# Designing a minibinder against a bacterial DUF309 domain-containing protein

Target sequence: MSGMHPRLKDAVSLFNQQDYFTCHEILEEVWRESSTDDKHFYEGLIRLSTGLHLRFHRRIQQGAINLLTQGLMRLEQYQPTYLGVDVARLYKEIDEHLQNLKASKKDHPGFLERWRTPRIYLID

Starting binder: SLEYLRRLLDDEDALPPGFRVVIFIILAVMDPEDAVGGDEDEEVDEDGLTAEQRRTLDYAREMAAYYLARFRRAQQ

Backbone model:
């Protein structure tokens, strides 16, 4: 928890509530105020949040696939944990979601998909 | 032109809040280097855009208008 931007917890809460739009806006503010080393981490989270917004709230599948992929590429170096975030677990859940999304040809989320959304976990 | 959009994302001072999201949404569907997979048989419109690409660009346009309006109000 030490060293975590105070608004990161707010962004995590919104992400886990599927309010991806508000989440990305907070993460952009956090990104702007962060160090160079941390900026790439937040750029990853921003792309994940935006990608899920496109998938769940705008019926956009290919754009969501691309953003989720770009987000994972940015998070890879921050495993297993970074800034109090369980990056390994987030990475795994996003990757599983992404693989299911690539296998689907539907432009709208399924019932189970909405109940099993990826989550961001904070480490004590 | 796409290269110029990528350069704008790398410059933290180049864009007002919100516009970075608009740009990387555009790149996610228009930039071949950012695109992952695609159905070569997908139907395209008069502009060469698939239905999903058009929805994505319409969303990006909507977001650009939203953030531009907020930016203009903040300057007054």
């Amino acid at each position: 928890m030490s060293g975590m931007h105070p608004r990161l917890k707010d962004a995590v809460s919104l992400f886990n509530q599927q309010d991806y739009f508000t989440c990305h806006e907070i993460l952009e503010e956090v990104w702007r105020e962060s160090s160079t080393d941390d900026k790439h981490f937040y750029e990853g989270l921003i792309r994940l949040s935006t990608g899920l917004h496109l998938r769940f709230h705008r019926r956009i599948q290919q754009g969501a696939i691309n953003l989720l992929t770009q987000g994972l590429m940015r998070l890879e170096q921050y495993q297993p944990t970074y800034l109090g975030v369980d990056v390994a677990r987030l990475y795994k859940e996003i990757d599983e979601h992404l693989q299911n999304l690539k296998a689907s040809k539907k432009d709208h989320p399924g019932f189970l998909e909405r109940w099993r959304t990826p989550r961001i976990y904070l480490i004590d | 032109s796409l290269e110029y959009l990528r350069r704008l994302l790398d410059d933290e001072d180049a864009l007002p809040p919100g516009f970075r999201v608009v740009i990387f949404i555009i790149l996610a569907v228009m930039d071949p280097e950012d695109a992952v997979g695609g159905d070569e048989d997908e139907e395209v419109d008069e502009d060469g855009l698939t239905a999903e690409q058009r929805r994505t660009l319409d969303y990006a346009r909507e977001m650009a208008a939203y953030y531009l309006a907020r930016f203009r109000r903040a300057q007054q």

All structures and outcomes here are computed predictions, and none has been checked by experiment.

## R20V

Q: What happens when valine replaces Arg20 in the binder's helix 2?

A: The substitution is expected to enhance affinity, and this variant becomes the working design. Arg20 lies against target Trp31 and forms a salt bridge with Glu43, whereas valine only grazes target Arg47. The binder shifts, bringing its Pro17 against target Glu28, Trp31 and Ile46, so the benefit may come from this new seating.

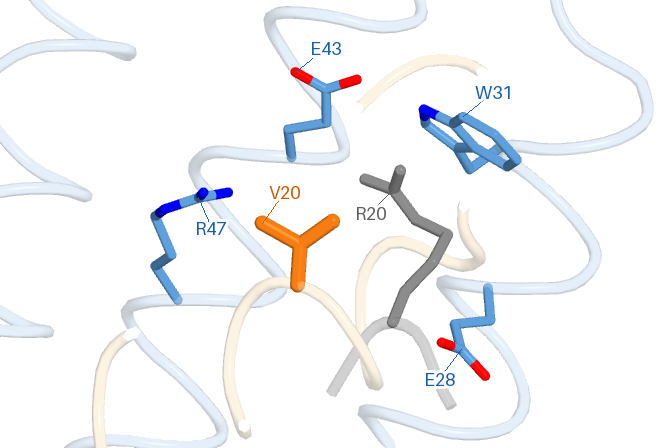
R20V, with the old side chain in gray, the new in orange, and target Glu28, Trp31, Glu43 and Arg47 in blue. These views use one predicted model apiece and draw its polar contacts as dashes; a bond that most other predictions lack is treated as absent in the text.

## V21Q and F24Q

Q: How does helix 2 fare with glutamines at positions 21 and 24?

A: The variant underperforms by a wide margin in silico. Binder position 21 trades target Arg47 and Leu67 for His24 and Ile46, keeping Thr50, while position 24 settles against target Leu67. Placing polar amides against this partly nonpolar surface is probably costly, though neither substitution is tested alone.

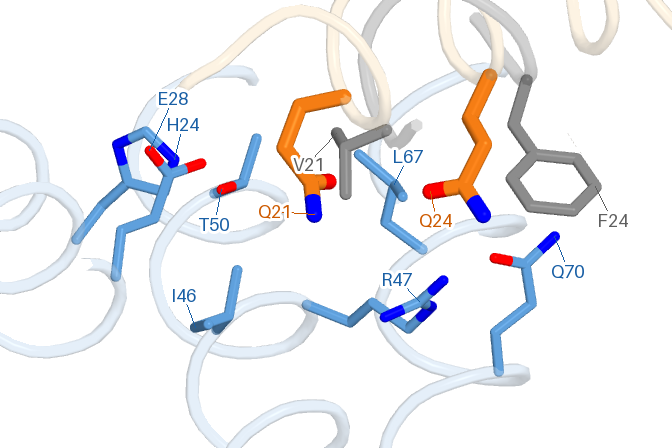
V21Q and F24Q among target His24, Ile46, Arg47, Thr50 and Leu67.

## R55Q and Y66S

Q: What follows from putting glutamine at 55 and serine at 66 in helix 3?

A: The pair is expected to reduce affinity. Binder Arg55 hydrogen-bonds to the backbone of target Arg59 and pairs with Asp107; glutamine instead rests against target Ile60. Serine loses the tyrosine's contacts with target Phe21 and Glu25, and the pose changes. Either loss could contribute.

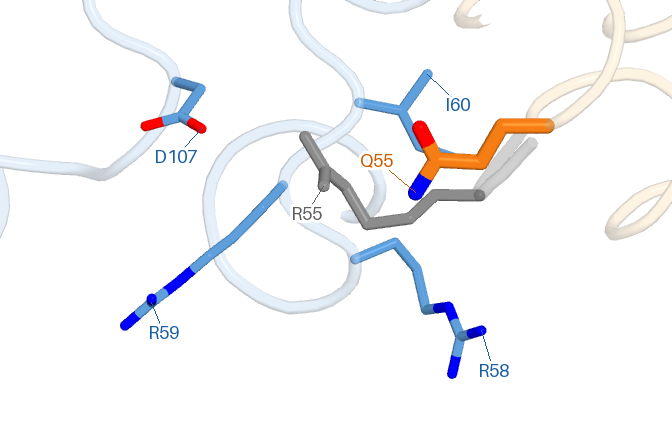
R55Q beside target Arg58, Arg59, Ile60 and Asp107.

## E52N and R55D

Q: What do asparagine at 52 and aspartate at 55 do in helix 3?

A: Together they underperform in silico. Binder Glu52 hydrogen-bonds to the backbone of target Gln61 and Gln62, but in the shifted pose asparagine merely leans on Gln62. Aspartate gives up the arginine's links to target Arg59 and Asp107. The shorter side chains seem less able to anchor this end of the helix.

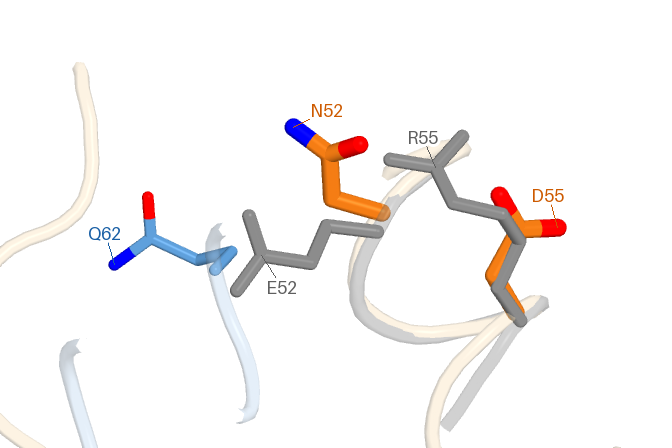
E52N and R55D near target Gln62, with the old binder laid onto the new pose.

## E12P and V36E

Q: How do proline at 12 and glutamate at 36, both in binder loops, affect the design?

A: They are expected to enhance affinity, and both are carried forward. Neither new residue contacts the target steadily, and position 36 lets go of target Gln62. Removing binder Glu12 may relieve repulsion from target Glu43, and binder Tyr66 gains packing against target Glu25, but the credit cannot be divided between the substitutions.

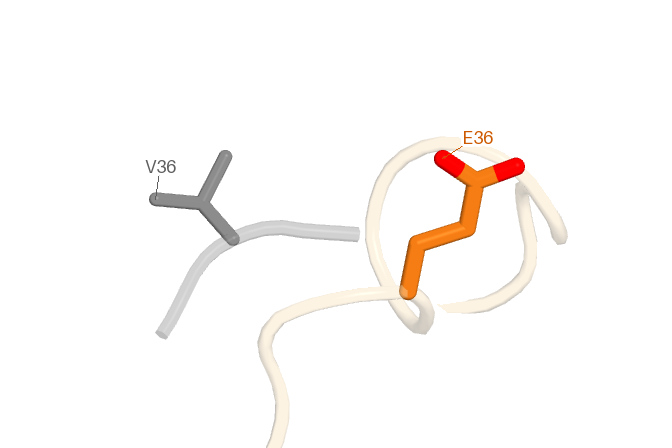
V36E, with the old binder laid onto the new pose and no target residue close enough to draw.

## Y66A

Q: What if binder Tyr66 is trimmed to alanine?

A: In silico, the variant underperforms. Tyrosine lies against target Phe21 and Glu25 and hydrogen-bonds to the latter. Alanine keeps none of this and the binder moves, suggesting that tyrosine helps hold this pose.

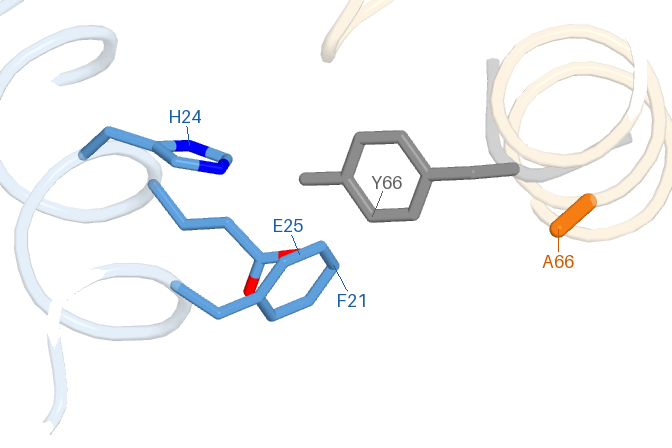
Y66A opposite target Phe21, His24 and Glu25.

## V21L and E52S

Q: What comes of combining leucine at binder position 21 with serine at 52?

A: The combination is expected to reduce affinity. As the binder shifts, leucine reaches target His24 and keeps Thr50 but leaves Arg47 and Leu67. Serine loses the glutamate's hydrogen bonds to the backbone of target Gln61 and Gln62. That loss could explain the result, so leucine's own effect remains unknown.

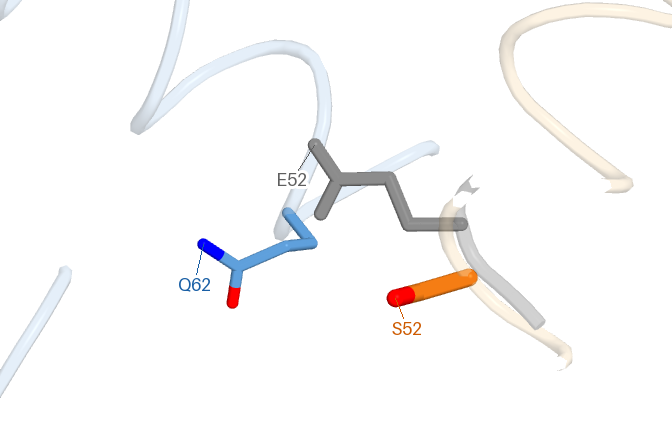
E52S near target Gln62, with the old binder laid onto the new pose.

## F24A and V29F

Q: How does helix 2 respond to losing a ring at 24 and gaining one at 29?

A: This variant underperforms the working design in silico. Binder Phe24 and Val29 only brush target Gln70 and Gly63, respectively, and their replacements make no lasting contact. Binder Tyr66 also loses its packing against target Glu25. These small changes do not clearly explain the result.

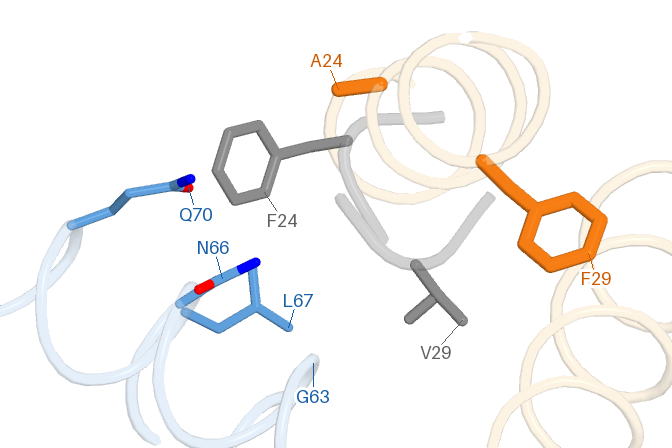
F24A and V29F near target Gly63, Asn66, Leu67 and Gln70.

## I25A

Q: What is the effect of shortening Ile25 in helix 2 to alanine?

A: Predicted affinity is about the same, and the working design keeps isoleucine. Alanine gives up close packing with target Leu54 and Leu67, only skimming Leu54 and Gly63. Binder Ala28, Val29 and Glu52 settle against target Gln62, which may compensate.

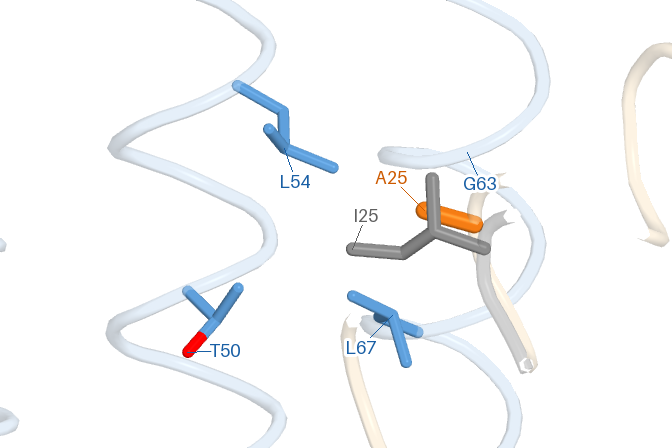
I25A with target Thr50, Leu54, Gly63 and Leu67.

## A28G

Q: What happens with glycine in place of Ala28 in helix 2?

A: Glycine is expected to reduce affinity. Only a faint contact with target Asn66 disappears, which explains little. Glycine's flexibility may make the helix less stable.

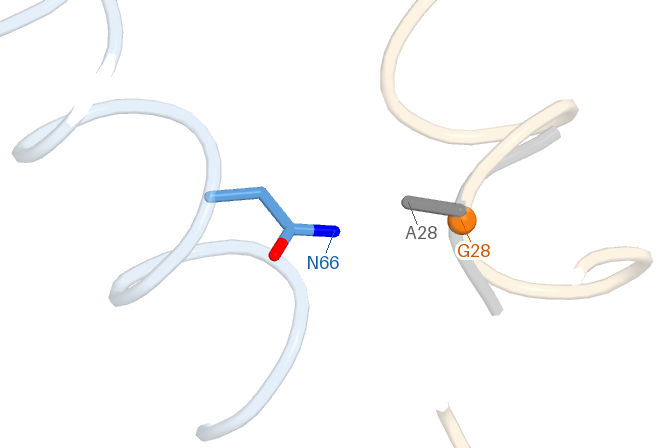
A28G beside target Asn66.

## P16R and F24I

Q: How does the binder fare with arginine at loop position 16 and isoleucine at 24?

A: It underperforms in silico. Both original residues touch the target only lightly, whereas arginine forms a salt bridge with target Glu28 and isoleucine meets Leu67 and Gln70. However, binder Tyr67 loses target Glu28 and binder Val21 loses target Arg47. The new contacts may not repay what they displace.

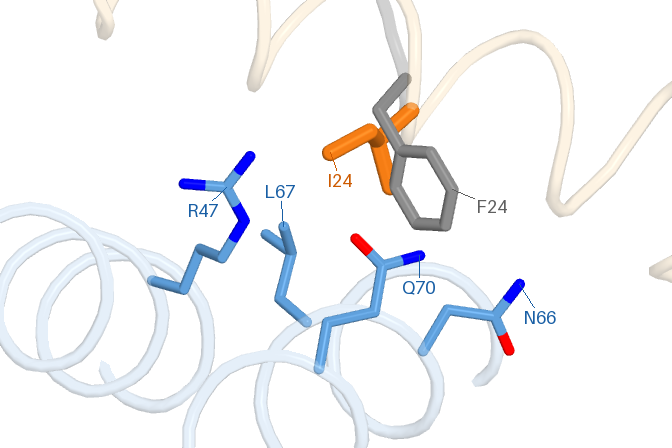
F24I among target Arg47, Asn66, Leu67 and Gln70.

## P17L

Q: What does leucine do in place of the binder's loop residue Pro17?

A: The expected effect is reduced affinity. Leucine retains target Trp31 and Ile46 but loses Glu28. Proline's rigid ring may shape the loop better for this surface.

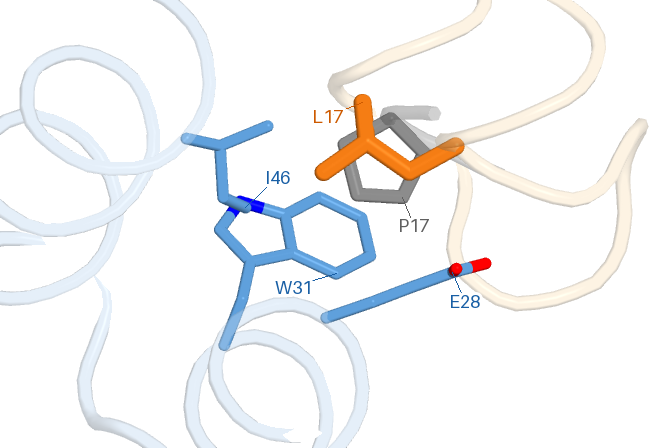
P17L against target Glu28, Trp31 and Ile46.

## Y66F

Q: What if binder Tyr66 loses only its hydroxyl group?

A: Phenylalanine underperforms tyrosine in silico. The ring still rests against target Phe21 and Glu25, but the hydrogen bond to Glu25 is gone. Together with Y66A, this suggests that the hydroxyl matters in this pose.

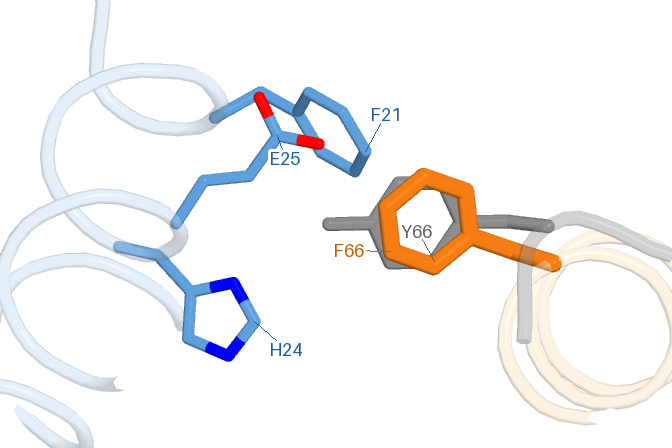
Y66F beside target Phe21, His24 and Glu25.

## F24H

Q: How does histidine compare with phenylalanine at binder position 24?

A: Histidine is expected to reduce affinity. Where phenylalanine just grazes target Gln70, histidine lies against Glu43 and Arg47 and hydrogen-bonds to Arg47. The accompanying shift pulls binder Pro17 off target Glu28 and Trp31, though the contacts alone do not settle why the variant fares worse.

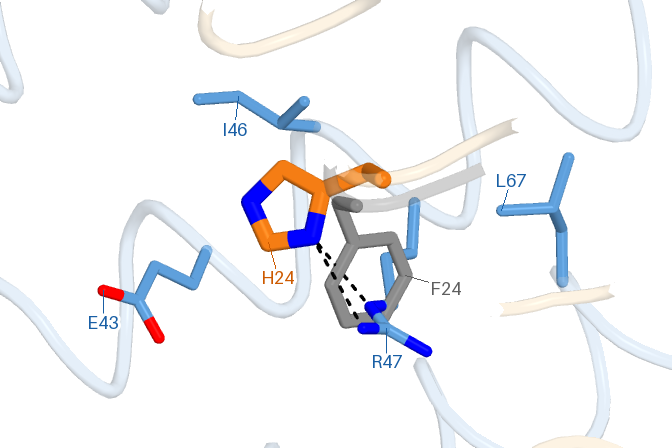
F24H with target Glu43, Ile46, Arg47 and Leu67, the old binder laid onto the new pose.

## V21F

Q: What happens when Val21 in helix 2 becomes phenylalanine?

A: The variant outperforms by a wide margin in silico and becomes the working design. Valine contacts target Arg47, Thr50 and Leu67. In a new pose, the ring nestles among target Phe21, His24, Thr50 and His53, while its backbone hydrogen-bonds to target Glu28. This largely aromatic patch probably suits a broad, flat side chain. Binder Pro12 also reaches target Trp31, Arg32 and Lys39.

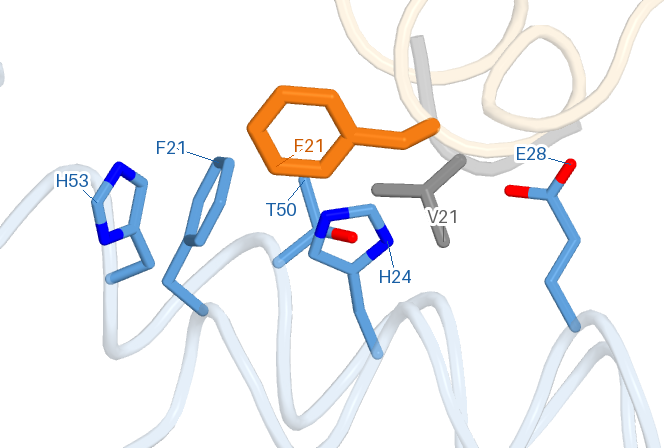
V21F among target Phe21, His24, Glu28, Thr50 and His53, with the old binder laid onto the new pose.

## I25V and Y67R

Q: What results from valine at 25 in helix 2 and arginine at 67 in helix 3?

A: The pair is expected to reduce affinity sharply. Beforehand, binder Ile25 sits against target Thr50 and Leu54, and binder Tyr67 both touches and hydrogen-bonds to target His24 and Glu25. The variant cannot be placed reliably on the target, so its contacts, and each substitution's share of the loss, are unknown.

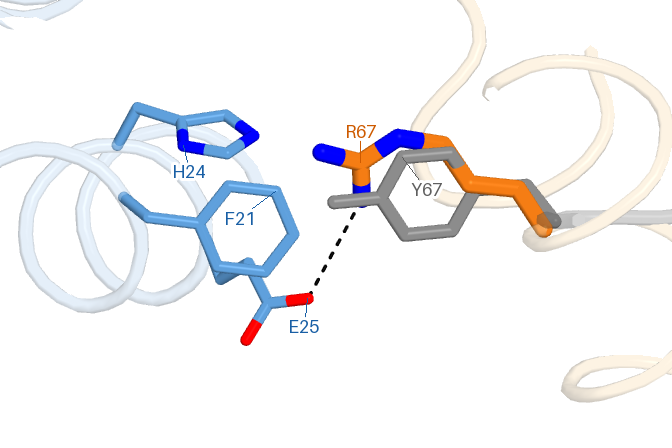
Y67R with target Phe21, His24 and Glu25.

## P12V

Q: How does valine serve at binder loop position 12?

A: It underperforms proline in silico. Valine keeps contact with target Trp31 and the backbone hydrogen bond to Arg32 but loses Lys39, and binder Leu15 comes away from target Trp31. Proline may hold the loop in a better-fitting shape.

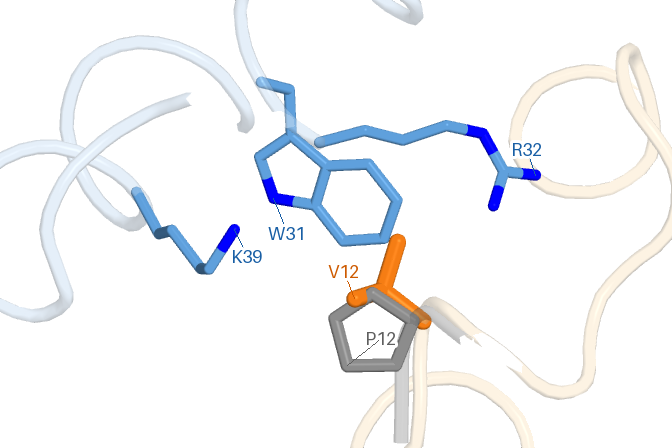
P12V beside target Trp31, Arg32 and Lys39.

## E36T

Q: What if threonine replaces the binder's loop residue Glu36?

A: Affinity is expected to stay much the same, so glutamate remains. The backbone hydrogen bond to target Asn66 persists, and another forms to Gln62. Because these contacts use the binder's main chain, the side chain may matter little.

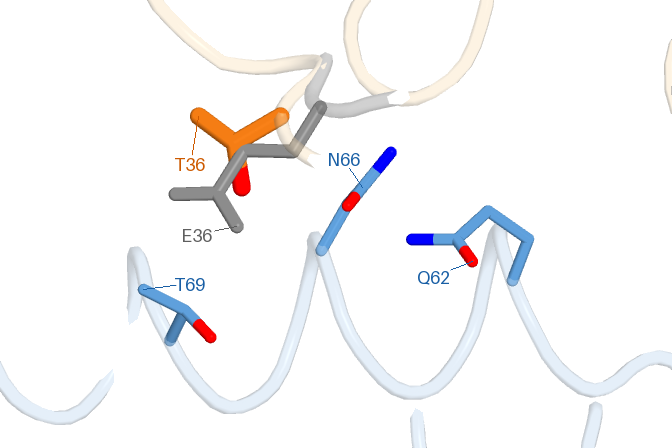
E36T near target Gln62, Asn66 and Thr69.

## Y67E

Q: What does glutamate do in place of binder Tyr67?

A: The variant underperforms severely in silico. The tyrosine's packing and hydrogen bonds with target His24 and Glu25 vanish, and a negative charge now sits near Glu25. Repulsion probably compounds the lost contacts.

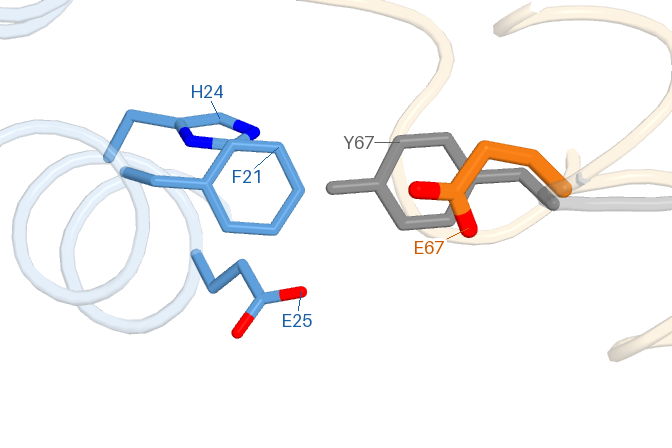
Y67E opposite target Phe21, His24 and Glu25.

## The resulting design

The best design carries E12P, R20V, V21F and V36E. It far outperforms the starting binder in silico, and its interface is predicted with confidence.

Final sequence: SLEYLRRLLDDPDALPPGFVFVIFIILAVMDPEDAEGGDEDEEVDEDGLTAEQRRTLDYAREMAAYYLARFRRAQQ

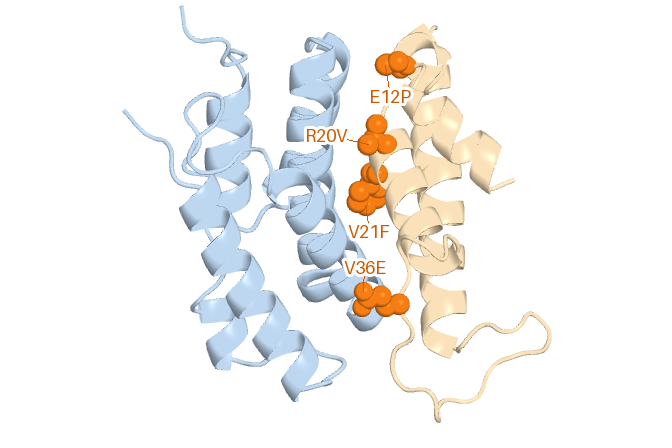
The whole final complex, with the target in pale blue, the binder in pale orange and the side chains that differ from the start as orange spheres.

## What this target wants from a binder

In helix 2, the predictions favor phenylalanine at 21, facing target Phe21, His24, Thr50 and His53, and compact valine over arginine at 20. Binder Phe24, Ile25 and Ala28 extend this nonpolar face. Histidine at 24 and glycine at 28 are disfavored, while alanine at 25 is tolerated, all as tested before V21F.

In helix 3, they favor tyrosine at 67, offering a ring and hydrogen bonds to target His24 and Glu25; an acidic residue there is strongly disfavored. Long, charged Glu52 and Arg55 reach the target's backbone and appear worth keeping, although that evidence comes only from paired substitutions. Binder Tyr66 is preferred in the earlier pose but is not among the final contacts.

In the loops, the predictions favor proline at 12, against target Trp31, and at 17 in the earlier pose, while position 36 accepts glutamate or threonine. Overall, they argue against making helix 2's contact face polar or shortening helix 3's hydrogen-bonding side chains.